Designing an antibody against the archaeal UPF0248 protein J2P12_04295

The target is UPF0248 protein J2P12_04295, from Archaea: MRSLLSRILHGPGTYADIEVVYRHRGVPNDELTIKVSTISRLGRGWFMLADRETQIPYHRVLTVKNSRSGEILWKKRQPDQN

The starting antibody Fv, numbered sequentially along its heavy (H:) and light (L:) chains, with target residues left unprefixed: VH: EVKLLESGPGLVQPSQTLSLTCTVSGFSLTRSTISWVRQPPGKGLEWIAAILFFGEKLYNSALKSRLSINRDTSKSQVFLKMNSLQTEDTAIYFCTRNGGDDDTNYWGPGTMVTVSS VL: DIQMTQSPPSLSASLGDKVTITCQASQDIIPFFAWYQQKPGKAPRQLIRYASILNLGTPSRFSGSGSGRDFSFSISNVASEDIASYYCLQGYEEQTFGAGTKLEIK

This is the structural model for those sequences.
């Protein structure tokens, strides 16, 4: 996850197109969506939000997508269930 | 208006250290990634280094031992240093902006660096 | 190291032609891929990002596509202002430009 976010942020494209969906209990659908441009730091196991305080563990990330094309760059595998 | 402008010494001698400055306007370095790219006369493009909007640094692995990228966000400046210059380092050096609030990639006009004894 | 093999190194076309330039990466790099145009004496300009998305101001006659490690760039209805060198770029690990393709109009 850290490597993917780093590629997006330093890569040849603009990152204005890229969104991260992560698990957040207590909101509609238990998900929040942010633009990668609002990330303020990439840590070893977490990324920091624009407030420069809130850390989101990488394991909470559900989807990384291109909001302009609709392309899914990464999606979390579903847990073992039928 | 978004602008980037490179400045440098023009002519340098082998073994000296190159110091380049990219001065930006119309955007904040705290929201944009800046890269350096060079082009030897009549040749293709070579990526050198980048500094991310939160300050993480990336280098071309073939050049990394000779490179240092830094910035002063309050002065809207990005700096590139390259040690132990050789004649093969003769090139036009560009700074370019990746990322920001818009979809636009911006380049400076480039500055020529000639390494000659 | 990711190698980028760009072909052809030069291309001559008539006005109104369709031209295609290719790049092959030494490994899978999608979507971390872009196309640049450089007119003589000018700085490069990014035309296409994420392999296929046109940047603002890129004419619709330009297109890009790719899967895995194979990428192509096309200009439909070539015009005189398209005289330039064209470069691919991968951004998966570091950044690596292709060797370039010089387009001339005959």
């Amino acid at each position: 996850m850290r490597s993917l976010l780093s590629r997006i942020l330093h890569g040849p494209g603009t990152y204005a197109d890229i969104e991260v969906v992560y698990r957040h209990r207590g909101v509609p659908n238990d998900e929040l969506t942010i633009k990668v441009s609002t990330i303020s730091r990439l840590g070893r196991g977490w990324f920091m939000l624009a407030d420069r305080e809130t850390q989101i563990p990488y394991h909470r990330v559900l989807t990384v997508k291109n909001s302009r094309s609709g392309e899914i760059l990464w999606k979390k595998r579903q847990p073992d269930q039928n | 208006e978004v602008k980037l402008l490179e400045s440098g010494p023009g002519l340098v001698q082998p073994s000296q250290t190159l110091s380049l400055t990219c001065t930006v306007s119309g955007f904040s370095l705290t929201r944009s990634t800046i890269s350096w790219v060079r082009q030897p006369p009549g040749k293709g493009l070579e990526w050198i280094a980048a500094i991310l909007f939160f300050g993480e640094k990336l280098y071309n692995s073939a050049l990394k031992s000779r490179l240092s990228i830094n910035r002063d966000t309050s002065k809207s400046q990005v700096f590139l240093k390259m040690n132990s210059l050789q004649t093969e380092d003769t090139a036009i050096y560009f700074c370019t902006r990746n990322g920001g609030d818009d979809d636009t990639n911006y380049w400076g006009p480039g500055t020529m660096v000639t390494v000659s004894s | 190291d990711i190698q980028m093999t760009q072909s052809p190194p030069s291309l001559s076309a008539s006005l109104g032609d369709k031209v295609t330039i290719t790049c092959q990466a030494s490994q899978d790099i999608i979507p971390f891929f872009a196309w640049y145009q450089q007119k003589p004496g000018k700085a490069p300009r990014q035309l296409i990002r994420y392999a296929s998305i046109l940047n603002l101001g890129t004419p619709s006659r330009f297109s890009g596509s790719g899967s895995g490690r194979d990428f192509s760039f096309s200009i439909s209805n070539v015009a005189s202002e398209d005289i330039a060198s064209y470069y691919c770029l991968q951004g998966y690990e570091e950044q690596t430009f292709g060797a370039g393709t010089k387009l001339e109009i005959k």

Every structure and binding outcome here is a computed prediction, not a measurement.

The first variant combines H:N98H, H:G99L and L:F32S, which are predicted to hurt binding badly. No reliable pose emerges. H:Asn98 and H:Gly99, in CDR-H3, originally skim the target loop around Tyr15, where larger side chains may not fit. Serine also removes the CDR-L1 ring that rests against Leu4, Arg7 and Ile8.

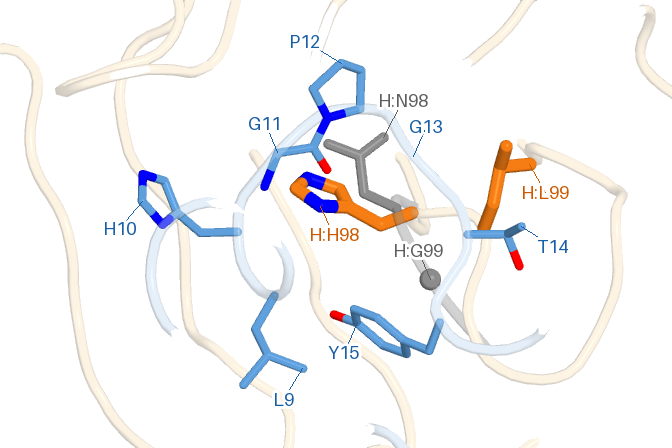
H:N98H and H:G99L beside target residues Leu9 through Tyr15, with old side chains gray, new ones orange and the target blue. In every panel, a dashed line is a polar contact in that particular model; the text goes by what most predictions agree on, which may be fewer bonds.

By the model's reckoning, H:F53P with H:N98D and L:I53T makes a far weaker binder than the starting design. The complex is too uncertain to read. Proline takes away a CDR-H2 ring that covers Leu9, Tyr15 and Ile39, a plausible cost, though the other edits may contribute.

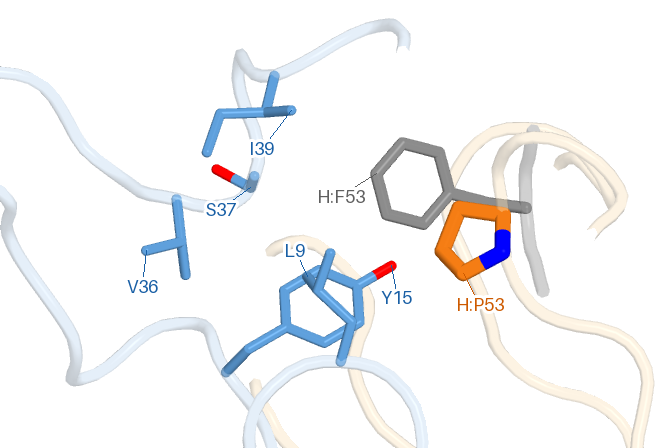
H:F53P near Leu9, Tyr15 and Ile39, with the variant laid onto the earlier design's pose.

With H:L58F alone, the predicted interaction is preserved. Leucine and phenylalanine both lie against the target's His10, so this CDR-H2 position seems to accept either hydrophobic shape. The starting design remains the best so far.

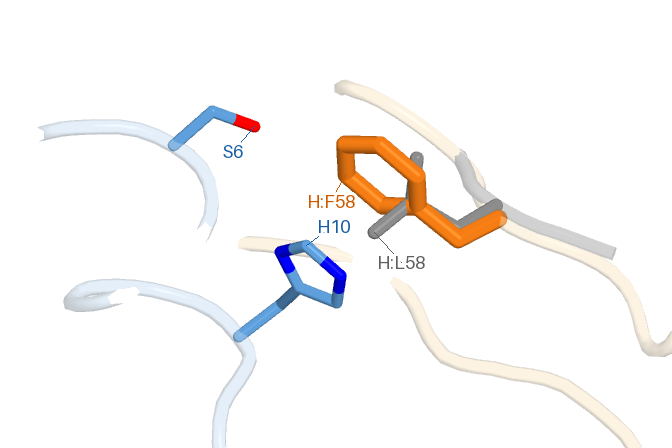
H:L58F beside Ser6 and His10.

Together, H:L52I, L:R49I and L:G91P presumably leave the binder far inferior, and the model cannot place it with confidence. H:Leu52 normally contacts Leu9 and His10. Isoleucine cannot keep the salt bridge from framework residue L:Arg49 to Asp17, and proline may strain CDR-L3 near Pro12.

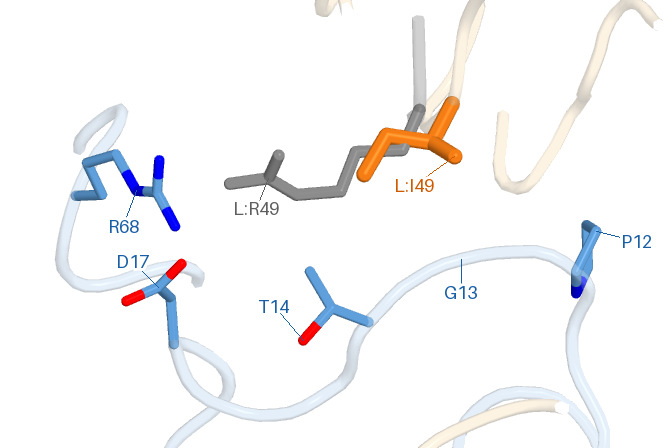
L:R49I near Gly13, Thr14, Asp17 and Arg68.

The H:S32I, L:L89F and L:Y92F edits hurt predicted binding. The first still only grazes Tyr15, and the second still meets Pro12. In CDR-L3, L:Phe92 keeps the backbone hydrogen bond to Arg7 but loses tyrosine's packing there, while H:Phe54 slips off Ser40. A looser fit may explain the decline.

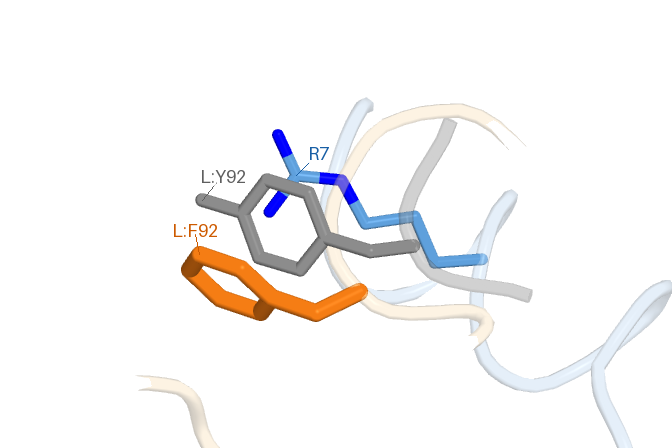
L:Y92F beside Arg7.

The model rates H:L58F, H:D103P and L:F33L together as a stronger binder, and all three carry forward. In CDR-H3, a salt bridge to Arg68 gives way to proline resting on Thr14, and H:Asp102 loses its backbone hydrogen bond to Thr14. L:Leu33 makes no lasting contact, and H:Phe58 stays on His10. Since H:L58F was neutral alone, the gain probably involves the other edits, perhaps through proline stiffening the loop.

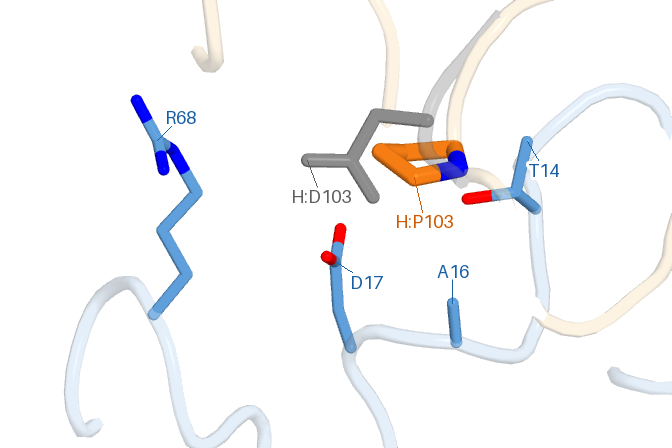
H:D103P among Thr14, Ala16, Asp17 and Arg68.

With H:F53E, H:G99P and L:Y50H, the modelled interaction is greatly weakened, leaving no trustworthy pose. Glutamate brings charge to the largely hydrophobic patch under H:Phe53, and proline restricts a flexible glycine position. Histidine may not reproduce the fit of L:Tyr50, which lies along Gly13, Thr14 and Ile18 and hydrogen-bonds to Thr14's backbone.

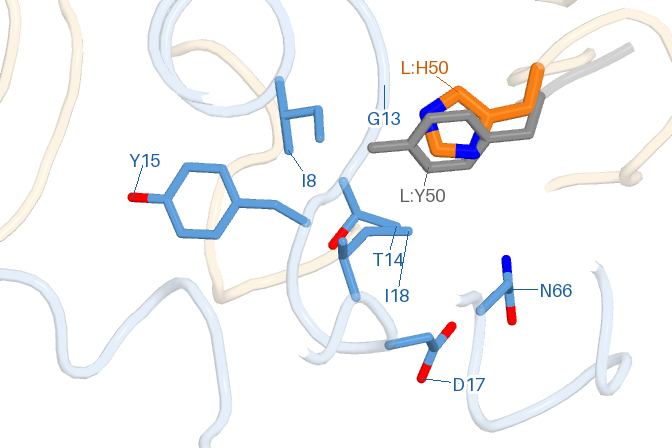
L:Y50H near Gly13, Thr14 and Ile18.

H:F54I, L:Y50L and L:I53T presumably make the binder inferior to the best design so far. H:Ile54 reaches the strand from Ser40 to Leu42 but not Leu9. In CDR-L2, L:Leu50 retains only packing against Thr14, with no hydrogen bond, while L:Thr53 still meets Arg68. Other contacts shift both ways, but the lost reach of the aromatic rings is a likely cost.

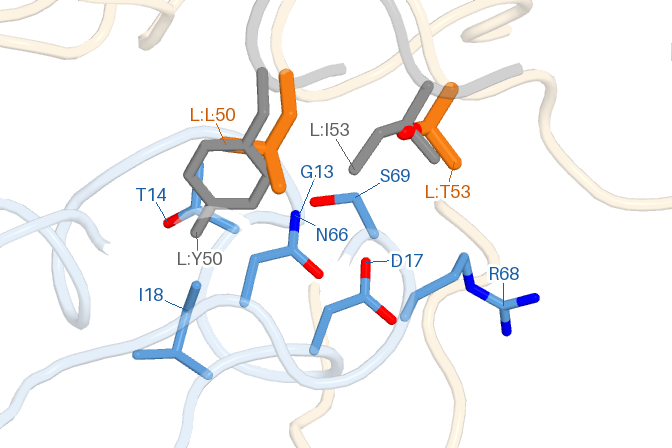
L:Y50L and L:I53T near Thr14, Ile18 and Arg68.

Combining H:E56D, H:F58M and L:Y92E is predicted to hurt binding severely. The shorter aspartate hardly reaches Arg2, losing a CDR-H2 salt bridge, while methionine stays against His10. L:Glu92 forms a salt bridge with Arg7 but gives up the packing and backbone hydrogen bond. H:Arg31 and H:Phe53 also lose their hold on Tyr15. A new charge pair apparently cannot cover these losses.

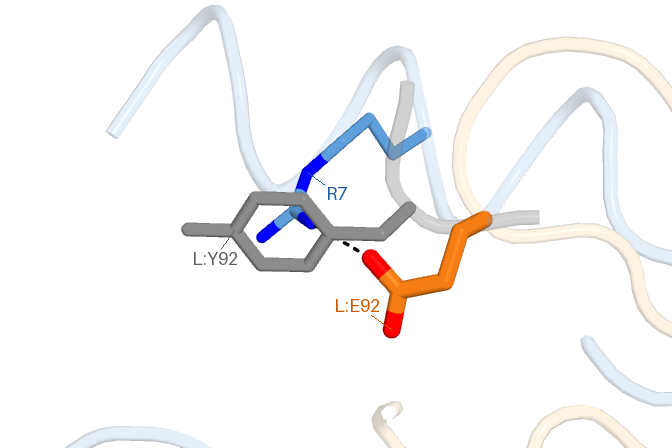
L:Y92E beside Arg7.

By the model's reckoning, H:G100D, H:N105Q and L:I30E yield a stronger binder, which becomes the best design so far. H:Asp100 trades glycine's backbone hydrogen bond to Tyr15 for contact with Ser37. H:Asn98 now bonds to Tyr15 instead, and H:Phe53 also reaches Ser37. H:Gln105 just brushes Pro12, and L:Glu30 has no steady partner. CDR-H3 may be settling better, but no single edit can take the credit.

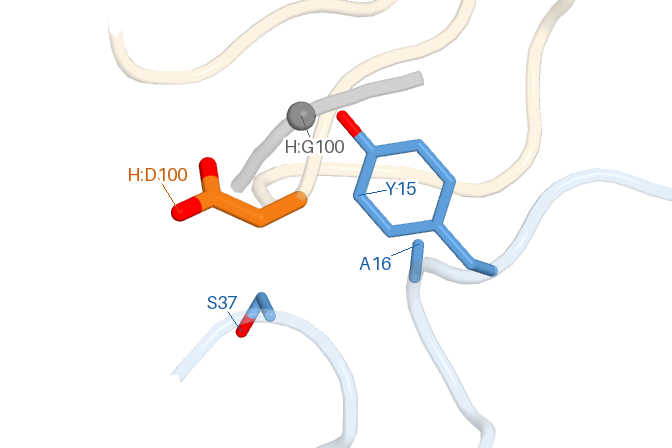
H:G100D near Tyr15, Ala16 and Ser37.

In the variant with H:L52F, L:I53P and L:G91N, the computed interaction is sharply weakened and the pose is uncertain. Phenylalanine may be too bulky against Leu9 and His10. Proline could also distort CDR-L2 beside Ser69, or asparagine crowd the space near Arg7 and Pro12.

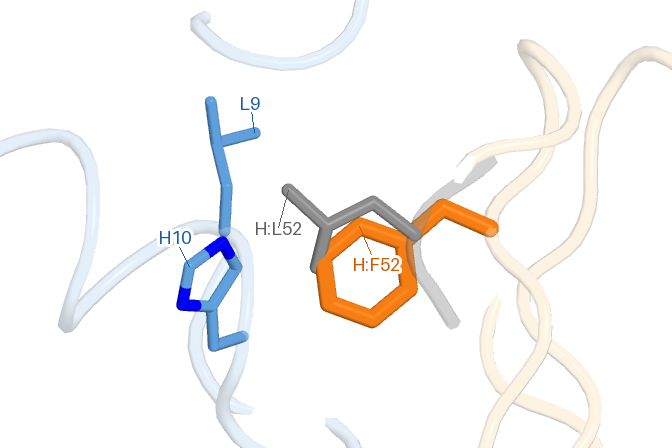
H:L52F beside Leu9 and His10.

H:F54M, H:G99S and L:F32Y presumably produce a far inferior binder. H:Phe54 spans Leu9 and Ile39 through Leu42, whereas methionine holds only Ser40. L:Tyr32 keeps Arg7 but loses Leu4 and Ile8, perhaps because its hydroxyl suits that greasy surface poorly. H:Ser99 stays in glancing contact, though hydrogen bonds to Tyr15 and Gly11 disappear elsewhere.

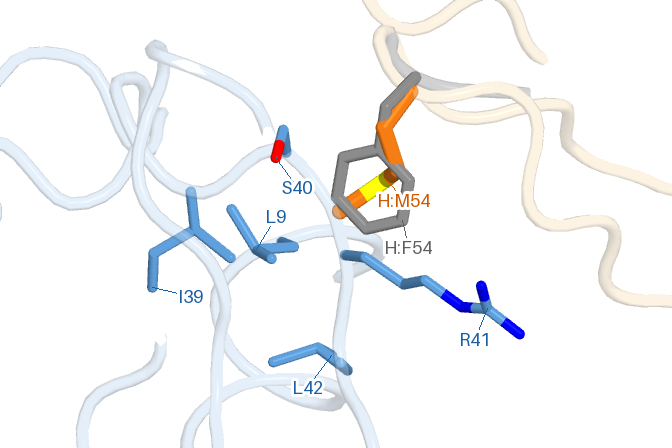
H:F54M near Leu9 and Ile39 through Leu42.

On its own, H:L52I is predicted to help binding greatly, and it carries forward. Isoleucine touches the same Leu9 and His10 as leucine. Around it, H:Thr33 gains contact with His10, H:Asn98 nestles against Tyr15 and H:Asp100 makes a backbone hydrogen bond to Lys35, although L:Phe32 loses Ile8. Branching closer to the backbone may seat the neighboring loops better. The earlier setback with this edit thus probably came from its companions, L:R49I and L:G91P, or from the different background.

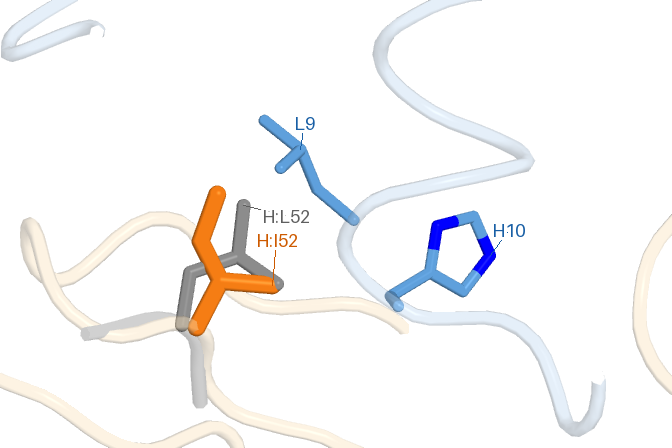
H:L52I beside Leu9 and His10.

The model finds H:F54N, L:I53E and L:Q95L much weaker than the best design so far. The small, polar H:Asn54 only skims the strand that phenylalanine covered. L:Leu95 meets Gly11 but cannot keep glutamine's hydrogen bond to the His10 backbone. L:Glu53 bonds to Asn66, yet this and other new contacts seem not to offset the losses, which include backbone hydrogen bonds to Tyr15.

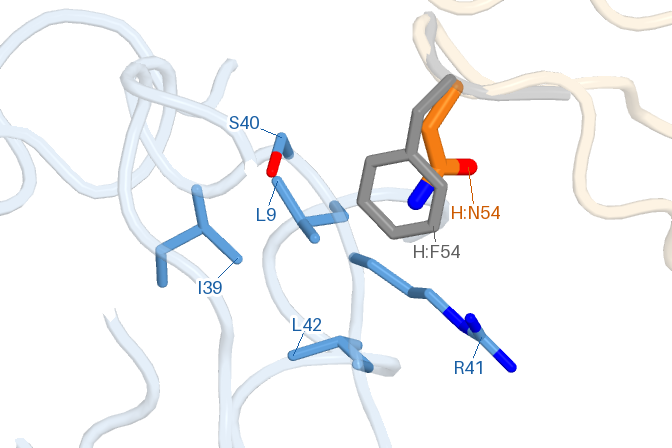
H:F54N near Leu9 and Ile39 through Leu42.

With H:A50E, H:F53W and H:Q105N, the predicted interaction is drastically weakened, and no dependable pose is found. Glutamate puts a long, charged side chain where alanine just fits beside His10, and tryptophan may overfill the space among Leu9, Tyr15 and Ser37. H:Gln105 had only faint contacts to lose.

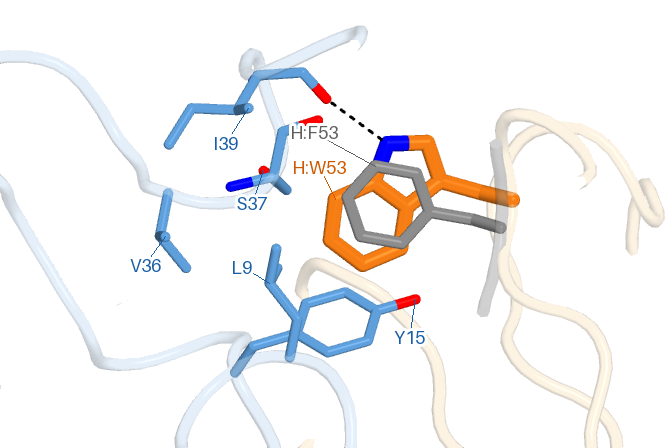
H:F53W near Leu9, Tyr15 and Ser37.

The best design overall carries H:L52I, H:L58F, H:G100D, H:D103P, H:N105Q, L:I30E and L:F33L. It has a confidently modelled interface and is predicted to bind far better than the start: VH: EVKLLESGPGLVQPSQTLSLTCTVSGFSLTRSTISWVRQPPGKGLEWIAAIIFFGEKFYNSALKSRLSINRDTSKSQVFLKMNSLQTEDTAIYFCTRNGDDDPTQYWGPGTMVTVSS VL: DIQMTQSPPSLSASLGDKVTITCQASQDIEPFLAWYQQKPGKAPRQLIRYASILNLGTPSRFSGSGSGRDFSFSISNVASEDIASYYCLQGYEEQTFGAGTKLEIK

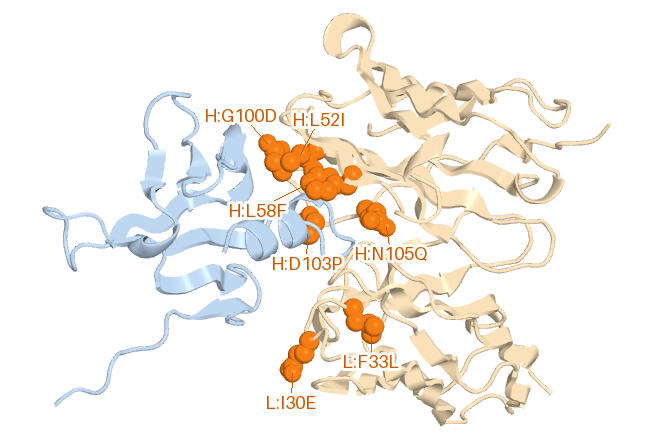
The final complex, with the target pale blue, the binder pale orange and side chains that differ from the start as orange spheres.

The predictions favor a closely fitted hydrophobic CDR-H2 over Leu9, His10 and the strand around Arg41. That means isoleucine at H:52, the clearest single gain, phenylalanine at H:53 and H:54, and phenylalanine or leucine at H:58. In the light chain, they favor aromatic L:Phe32 and L:Tyr92 against the helix around Arg7, and L:Tyr50 against Gly13 and Ile18.

The stretch from His10 to Tyr15 appears to want hydrogen bonds to its backbone, supplied by H:Asn98, L:Gln46, L:Tyr50 and L:Gln95, with proline at H:103 lying alongside. The favored salt bridges join H:Glu56 to Arg2 and L:Arg49 to Asp17, while the one to Arg68 seems dispensable.

The predictions argue against replacing the interface's aromatic rings, shortening H:Glu56, or giving up the glycines at H:99 and L:91. Those warnings come from combined edits, so each is tentative, but together they suggest that this target rewards a snug fit more than added bulk or a new charge pair.